Researcher: The target is thioredoxin domain-containing protein 17 from Trichoplax, possibly one domain of it. The binder is a nanobody. Both are numbered straight along the chain shown, so the binder's numbers don't follow an antibody scheme.
Target sequence: MARLAVVGLKELLQVIAENKSRYTTIFVKYYGDYDDHGLSWCPDCVKAEPIIDKIFSELKDNVLLVSCAVGDRPKWKDQENEFRKHEIIQLKSIPTLIEWGTVRYFT
Starting nanobody: QVQLVESGGGLVQAGGSLRLSCAASGFTISFYAMAWYRQAPGKEREWVAAITISGDFKRYADSVKGRFTISRDNAKNTVYLQMNSLKPEDTAVYYCNVRTYTPDDGLEDYWGQGTQVTVSA

Here is the predicted structure of the unmutated complex.
Amino acid sequence: MARLAVVGLKELLQVIAENKSRYTTIFVKYYGDYDDHGLSWCPDCVKAEPIIDKIFSELKDNVLLVSCAVGDRPKWKDQENEFRKHEIIQLKSIPTLIEWGTVRYFT
Amino acid sequence: QVQLVESGGGLVQAGGSLRLSCAASGFTISFYAMAWYRQAPGKEREWVAAITISGDFKRYADSVKGRFTISRDNAKNTVYLQMNSLKPEDTAVYYCNVRTYTPDDGLEDYWGQGTQVTVSA
């Protein structure tokens, strides 16, 4: 299982475009930005991080996990946040883990 | 009980290297982000480096970028700080830290007692 980390929507879309032919499955983990301690401002994201990492550490090499920071707390609480407003992503909460391009999110 | 014990400090000439260790007990570091701080005589404690729970991100103060590397070994319950190209201004007591959320979403810090690093000209 491969891992990449990106900040913001532009980097996310770029990484997916660059990797879509290399991996059978791409998951995206959306979370609140890390501080200088390496700790997300989002307590629920912190609680979920080791669980998600353990689950994904056991997956096949054809899976990519992209960890995507969606902003600091002010940016995330702003209803104009680019992930909330994105026509397809329409992110409602963090942490959120989804398979990129699934019918649930893009039908 | 949560304990953090730093080791590996000492006296070294400028340009030299040291590797600090932070052995944790009373908890498993695999669930926590970990950090290093330092405090020089007469100065406030300053942040040096941090590593995320997964180890996917590492962050460094500008003053140590390119010279210091933080790492973790969850199997040994230990965090490391590799310090290369040491300068006299790196002289300080180095502290290991874990910061965590309490059940009420407050923040709590745990500190080691520190290890002295002295860099001579």
Where does the nanobody sit?

Modeller: Mostly on the target's loop from Y34 to C42, spreading to P43, V46, E49, P50 and D53 on helices and to R3, A5 and K29 on strands. CDR2 covers E49, P50, Y34 and R3. In CDR3, N97 and R99 reach H37, while Y101 packs on L39, P43 and V46. All of this, structures and binding effects alike, comes from a prediction model; none of it has been measured in a laboratory.

Researcher: Take M34V first, in CDR1. M34 makes only faint contact with the target's H37. What does the shorter side chain do?

Modeller: It is predicted to improve binding, so V34 joins the current lead. V34 touches H37 as faintly as M34 did, so the contacts don't explain the gain.

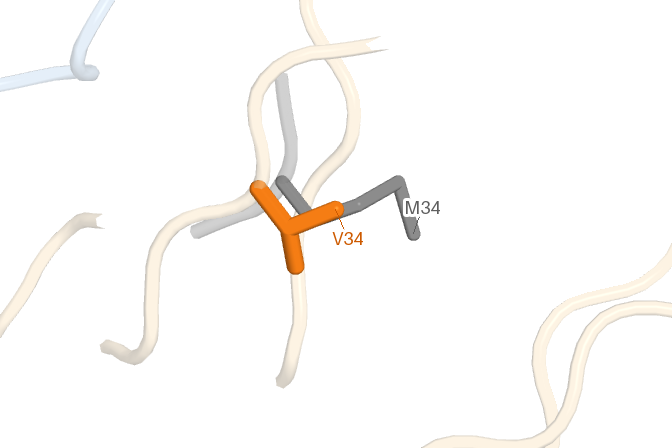
M34V, with the old side chain in gray and the new one in orange; target residues are blue where drawn, but none is close enough here. Each close-up shows one of several predicted models, with close polar atoms joined by dashes; only those that persist from model to model count as bonds in the text.

Researcher: Next is I53W in CDR2. I53 packs against the target's E49 and P50. Does a large aromatic ring suit that spot?

Modeller: Computed binding goes down sharply, and I53 stays. The model no longer places the complex reliably, so there are no new contacts to read. Tryptophan is much bulkier than isoleucine, and size may be the problem.

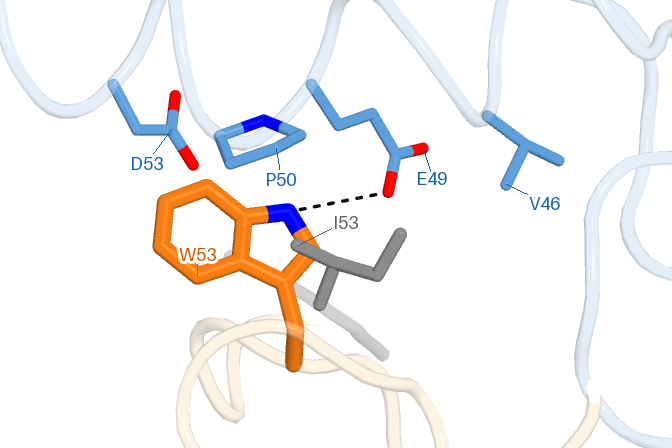
I53W, drawn with the target's V46, E49, P50 and D53.

Researcher: Now a pair, A35S + R99L. A35, in CDR1, packs on H37. R99, in CDR3, hydrogen-bonds to H37 and packs on H37 and L39.

Modeller: The pair scores far below the current lead and is dropped. Its predicted pose is too uncertain to compare contacts. Leucine can't replace arginine's hydrogen bond to H37, which may contribute, but the two substitutions can't be separated.

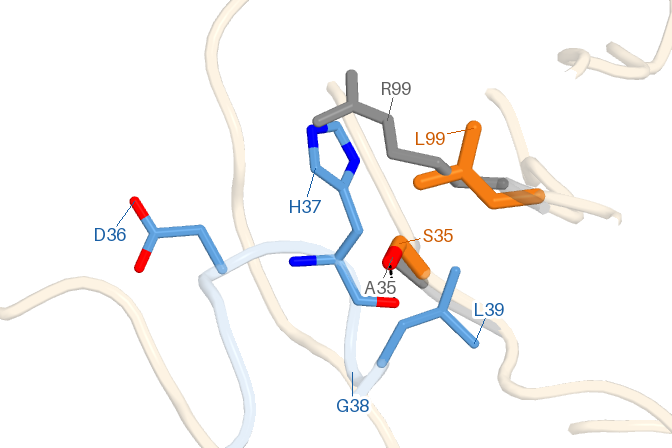
R99L and A35S, beside the target's D36, H37, G38 and L39.

Researcher: What about I51L + F57V, both in CDR2? I51 has no steady contact with the target, whereas F57 packs on A5, V7, Y31 and Y34.

Modeller: The predicted effect is negative, though not among the largest drops, and the lead is unchanged. Without a dependable pose, the contacts show neither a cause nor which substitution matters.

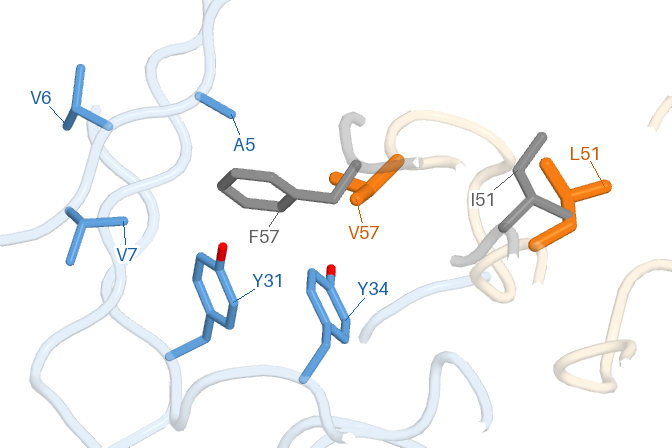
F57V and I51L, near the target's A5, V6, V7, Y31 and Y34.

Researcher: T52 is another CDR2 residue, packing on Y34 and G38. Would T52K gain something from a long, charged side chain?

Modeller: No, T52K is predicted to impair binding severely, so T52 remains. The model settles on no clear placement for this design. Lysine is longer than threonine and carries a charge, and either could disturb a spot filled by a small side chain.

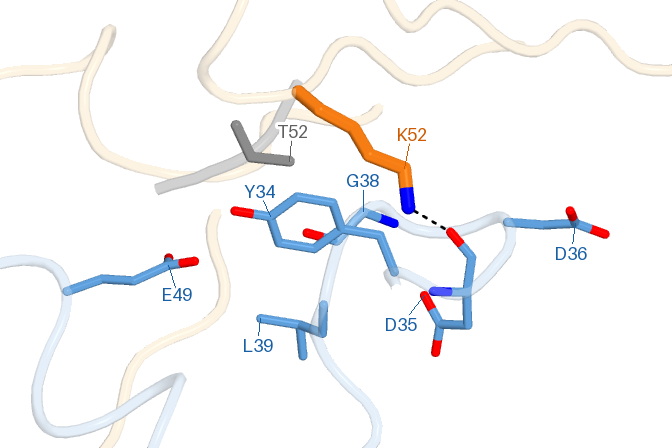
T52K, with the target's Y34, D35, D36, G38, L39 and E49.

Researcher: Here is a triple: A50N + F57W + R99D. A50 packs on H37, F57 on A5, V7, Y31 and Y34, and R99 bonds to H37 while packing on it and L39.

Modeller: This design scores far below the lead, which carries on without it. No trustworthy interface is predicted. The changes add bulk at two positions and reverse the charge at a third, so the blame can't be assigned.

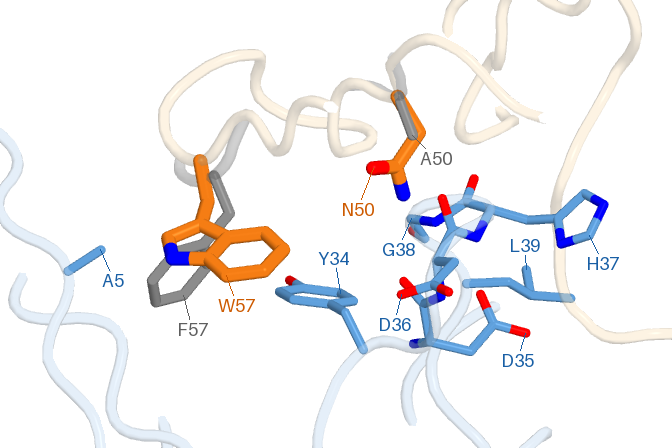
F57W and A50N, laid onto the earlier design's pose, with the target's A5, Y34 to H37, G38 and L39.

Researcher: Try F31L, in CDR1. F31 packs on P50. Is the aromatic ring needed?

Modeller: Apparently not: computed binding is essentially unchanged. The lead keeps F31. L31 still packs on P50, which suggests that a greasy side chain of reasonable size is enough here.

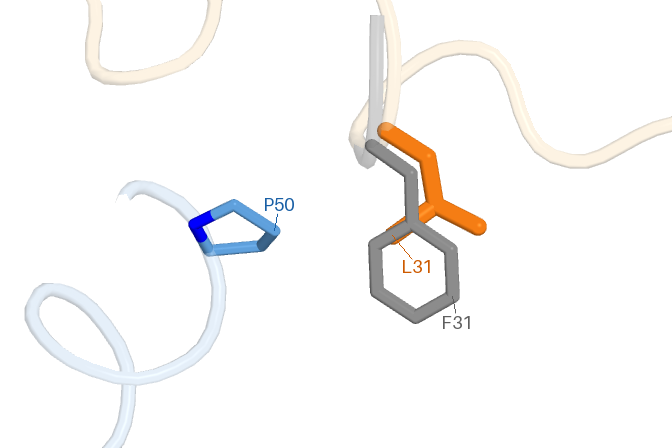
F31L, facing the target's P50.

Researcher: Another triple, S54I + R99T + Y101E. S54, in CDR2, bonds to E49 through both backbone and side chain and packs on it. R99 has its H37 and L39 contacts. Y101 packs on L39, P43 and V46, and its side chain bonds to the backbone of S40 and W41.

Modeller: Together they are predicted to diminish binding by a wide margin, and none is kept. The new contacts can't be read with any confidence. Isoleucine has no polar group to bond to E49, one possible cost among three.

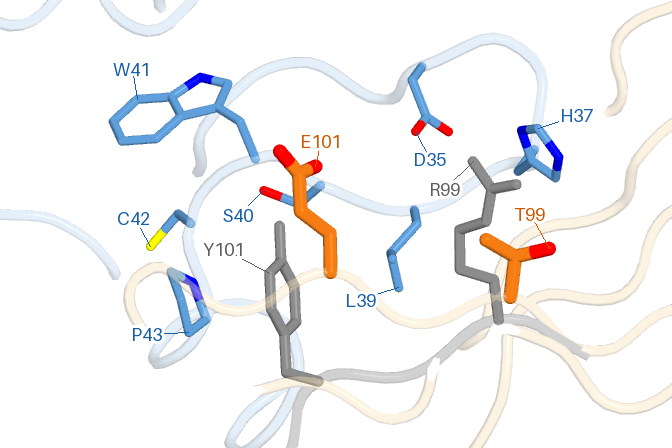
Y101E and R99T, laid onto the earlier design's pose, with target residues including H37, L39, W41 and P43.

Researcher: D56L + D105V removes two acids. D56, in CDR2, forms a salt bridge with R3 and a hydrogen bond to S67. D105, in CDR3, packs on P43.

Modeller: The predicted effect is strongly negative, so both acids stay. The pose is again unreliable. Leucine can't form a salt bridge with R3, a likely part of the loss, though D105V may share in it.

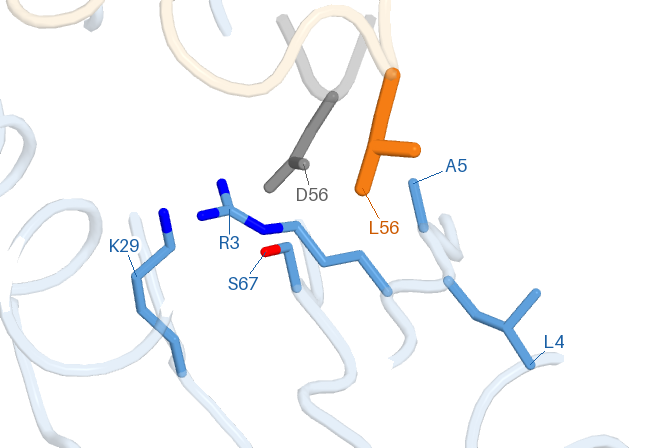
D56L, near the target's R3, L4, A5, K29 and S67.

Researcher: And S54Y + R59V, both in CDR2? S54 has its bonds to E49, while R59 only grazes Y34 and D35.

Modeller: Computed binding falls a long way, and the lead stands. The model offers no firm pose to inspect. Tyrosine is far larger than serine and may not fit beside E49, but R59V is mixed in.

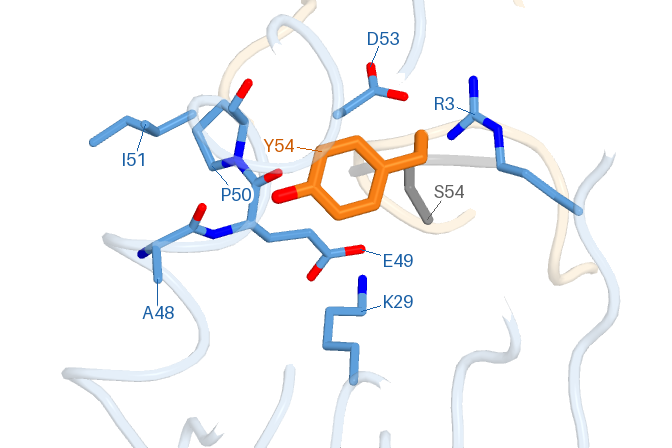
S54Y, laid onto the earlier design's pose, near the target's E49, P50 and D53, with R3, K29, A48 and I51 also drawn.

Researcher: Y101R changes only the CDR3 tyrosine. Y101 packs on L39, P43 and V46 and bonds to the backbone of S40 and W41. Can arginine do that job?

Modeller: Y101R scores above the lead and becomes the new one. R101 packs on W41, P43 and V46 and keeps the bond to the S40 backbone. Elsewhere, D105 gains a salt bridge with R73, A33 packs on L39 and S54 on D53, while F57 loses V7. Arginine's long side chain can both pack and hydrogen-bond, which probably suits this mixed surface.

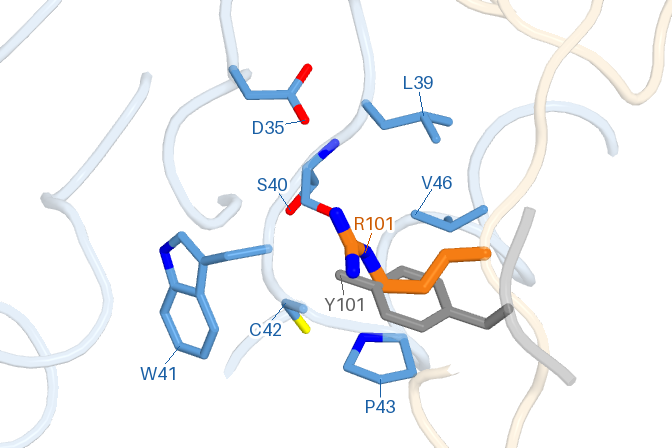
Y101R, among the target's D35, L39, S40, W41, C42, P43 and V46.

Researcher: With R101 in place, consider F31P + R99N. F31 packs on P50, and R99 now packs on H37 and L39 without the hydrogen bond.

Modeller: The pair is predicted to impair binding, and the lead is kept. N99 still packs on H37 and L39, but P31 has no steady contact. I53 gains L39, and A50 loses H37. Losing the packing on P50 is a plausible cause, though R99N can't be cleared.

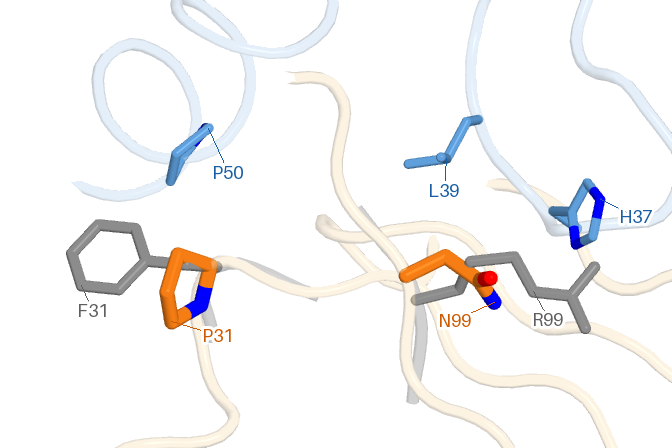
R99N and F31P, with the target's H37, L39 and P50.

Researcher: Back to T52, which packs on Y34 and G38. T52L is uncharged, unlike lysine. Does that help?

Modeller: It doesn't: T52L scores far below the lead, and threonine stays. No settled pose comes out of the prediction. Since leucine is uncharged, charge alone can't account for both results; the extra size of both replacements is the simpler suspect.

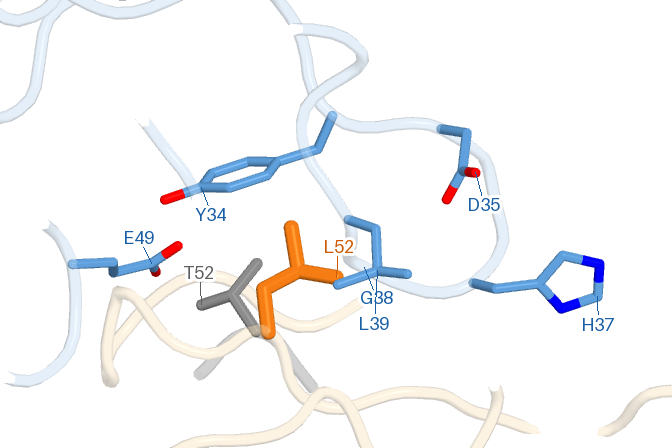
T52L, laid onto the earlier design's pose, with the target's Y34, D35, H37, G38, L39 and E49.

Researcher: D56E keeps the acid and lengthens it. D56 now has salt bridges with R3 and K29 and a hydrogen bond to S67.

Modeller: The predicted effect is close to nil, so the lead keeps D56. E56 preserves all three interactions but also comes near E49, another negative charge. Keeping the acid's partners probably explains why so little changes.

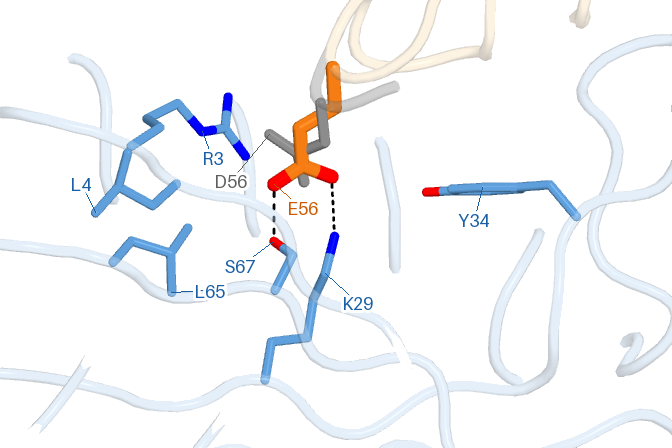
D56E, beside the target's R3, L4, K29, Y34, L65 and S67.

Researcher: Then I53R + R99L + D105Q. I53 packs on E49 and P50, R99 on H37 and L39, and D105 on P43 while bridging to R73.

Modeller: Computed binding drops steeply, and all three are discarded. The predicted complex is too unsure to show contacts. Glutamine is uncharged and can't keep the salt bridge with R73, but that is only one of three possible causes.

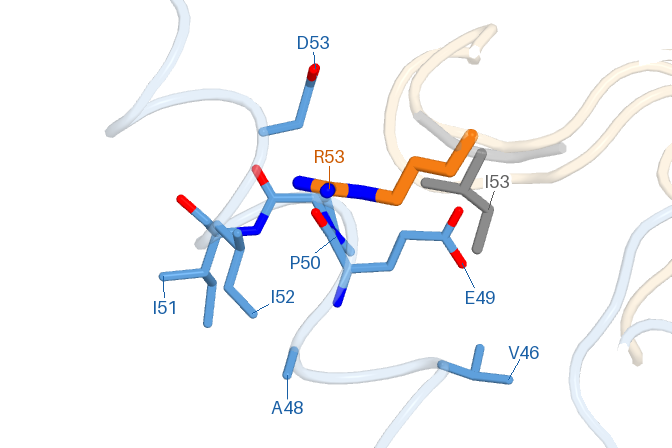
I53R, laid onto the earlier design's pose, with target residues including V46, E49, P50 and D53.

Researcher: A CDR2 triple now: A50G + F57V + R59T. A50 packs on H37, F57 on Y34, and R59 forms a salt bridge with D36. All three side chains shrink.

Modeller: This design is predicted to boost binding, and all three substitutions enter the lead. V57 still packs on Y34, T59's side chain bonds to the D36 backbone, and G50 just grazes D36 and H37. I53's backbone now bonds to E49, but D56 loses K29 and S67. The smaller side chains keep much of the contact, yet that doesn't explain a gain, nor which substitution brings it.

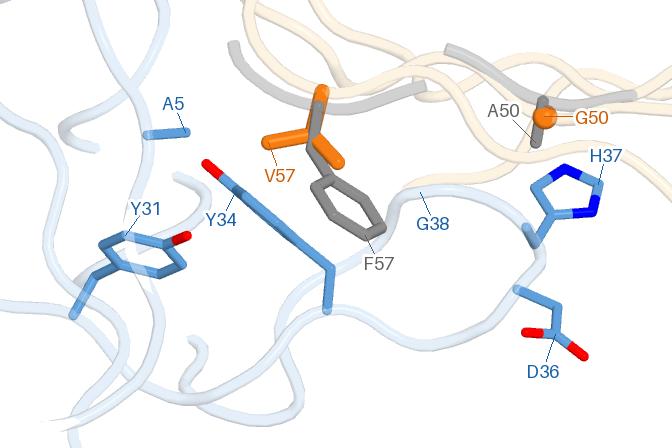
F57V and A50G, near the target's A5, Y31, Y34, D36, H37 and G38.

Researcher: On that background, D56E returns with V98S. D56 now bridges only to R3, and V98, in CDR3, lightly touches H37.

Modeller: The pair scores above the lead and replaces it. E56 forms a salt bridge with K29, bonds to Y34 and S67 and packs on Y34, despite lying near E49. S98 touches H37 as lightly as before, and R101 now packs on L39. The longer acid's new partners may help, but V98S can't be ruled out.

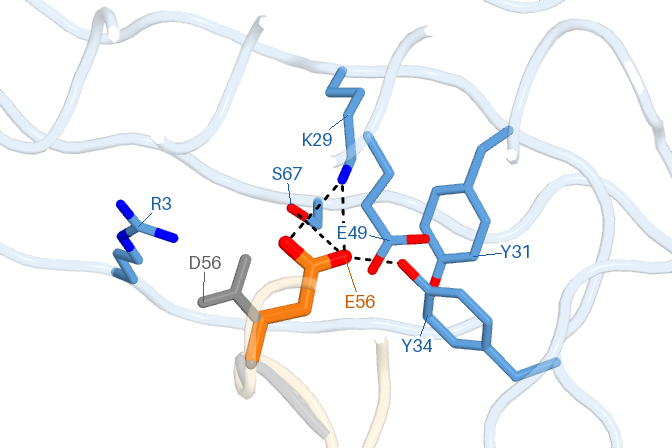
D56E, with the target's R3, K29, Y31, Y34, E49 and S67.

Researcher: What about T102L, next to R101 in CDR3? T102 makes slight contact with P43.

Modeller: T102L is predicted to weaken binding, so T102 stays. L102 has the same slight contact. Around it, Y37 no longer packs on H37, nor D105 on P43, while R101 moves away from the like charge of R73. Why leucine would cause those shifts isn't clear from the contacts.

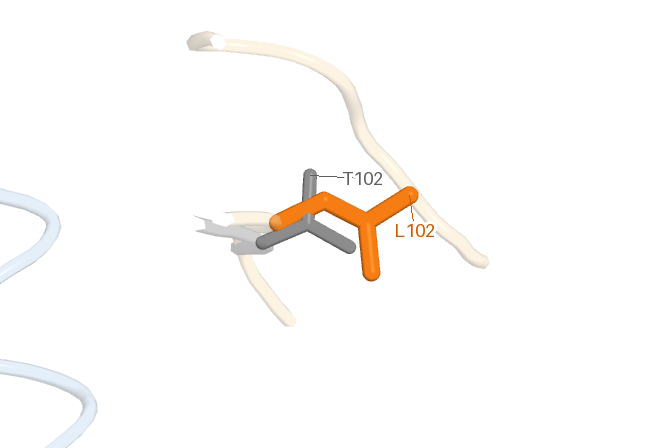
T102L, with no target residue close enough to be drawn.

Researcher: And S30R + S98N? S30, in CDR1, lightly touches P50, and S98 lightly touches H37.

Modeller: The predicted effect is heavily negative, and the lead holds. R30 grazes P50 and K54, and N98 has no steady contact. N97 loses its bond to H37. R101 gains a salt bridge with D35 but loses its W41 backbone bond and its packing on P43. Those losses fit the result, but can't be traced to either substitution.

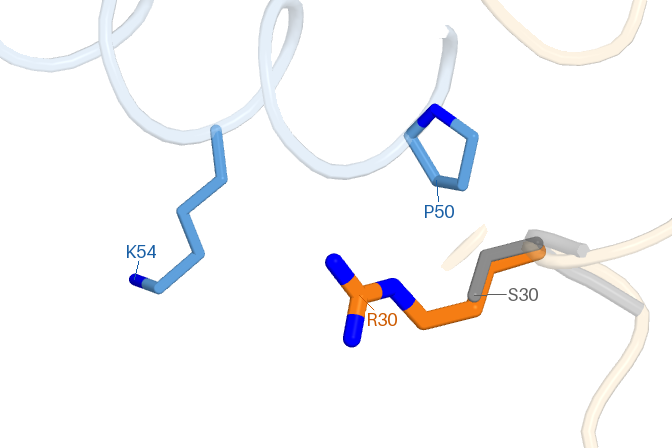
S30R, near the target's P50 and K54.

Researcher: So which design ends up best, and how does it compare with the start?

Modeller: The best is the lead with M34V + A50G + D56E + F57V + R59T + V98S + Y101R, predicted to bind far better than the start.
Best design: QVQLVESGGGLVQAGGSLRLSCAASGFTISFYAVAWYRQAPGKEREWVAGITISGEVKTYADSVKGRFTISRDNAKNTVYLQMNSLKPEDTAVYYCNSRTRTPDDGLEDYWGQGTQVTVSA

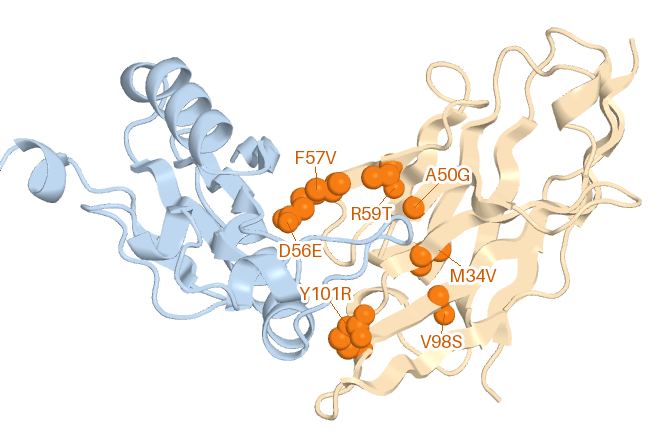
The whole complex, target in pale blue and nanobody in pale orange, with the side chains that differ from the start as orange spheres.

Researcher: What does this target want from a binder?

Modeller: In CDR2, the predictions favor a small T52 against Y34 and G38, since both larger replacements fail alone. They favor I53 beside E49 and P50: tryptophan fails alone, and arginine fails in company. S54 suits E49, though its replacements were only tried in groups. Position 56 wants an acid for R3 or K29; aspartate and glutamate both serve. Small residues at 50, 57 and 59 are favored as a set, not proven singly.

In CDR1, position 31 wants a greasy side chain that reaches P50; leucine matches phenylalanine, while proline loses the contact in a weaker pair. In CDR3, arginine at 101 is favored for packing around W41, P43 and V46 and for bonding to the loop's backbone. D105 pairs well with R73, and R99 packs on H37 and L39. Every design that replaces either one scores lower, but always with other changes present.

What to avoid, then, is bulk at 52 or 53, loss of the acid at 56, and casual changes beside R101, where even T102L is predicted to cost binding.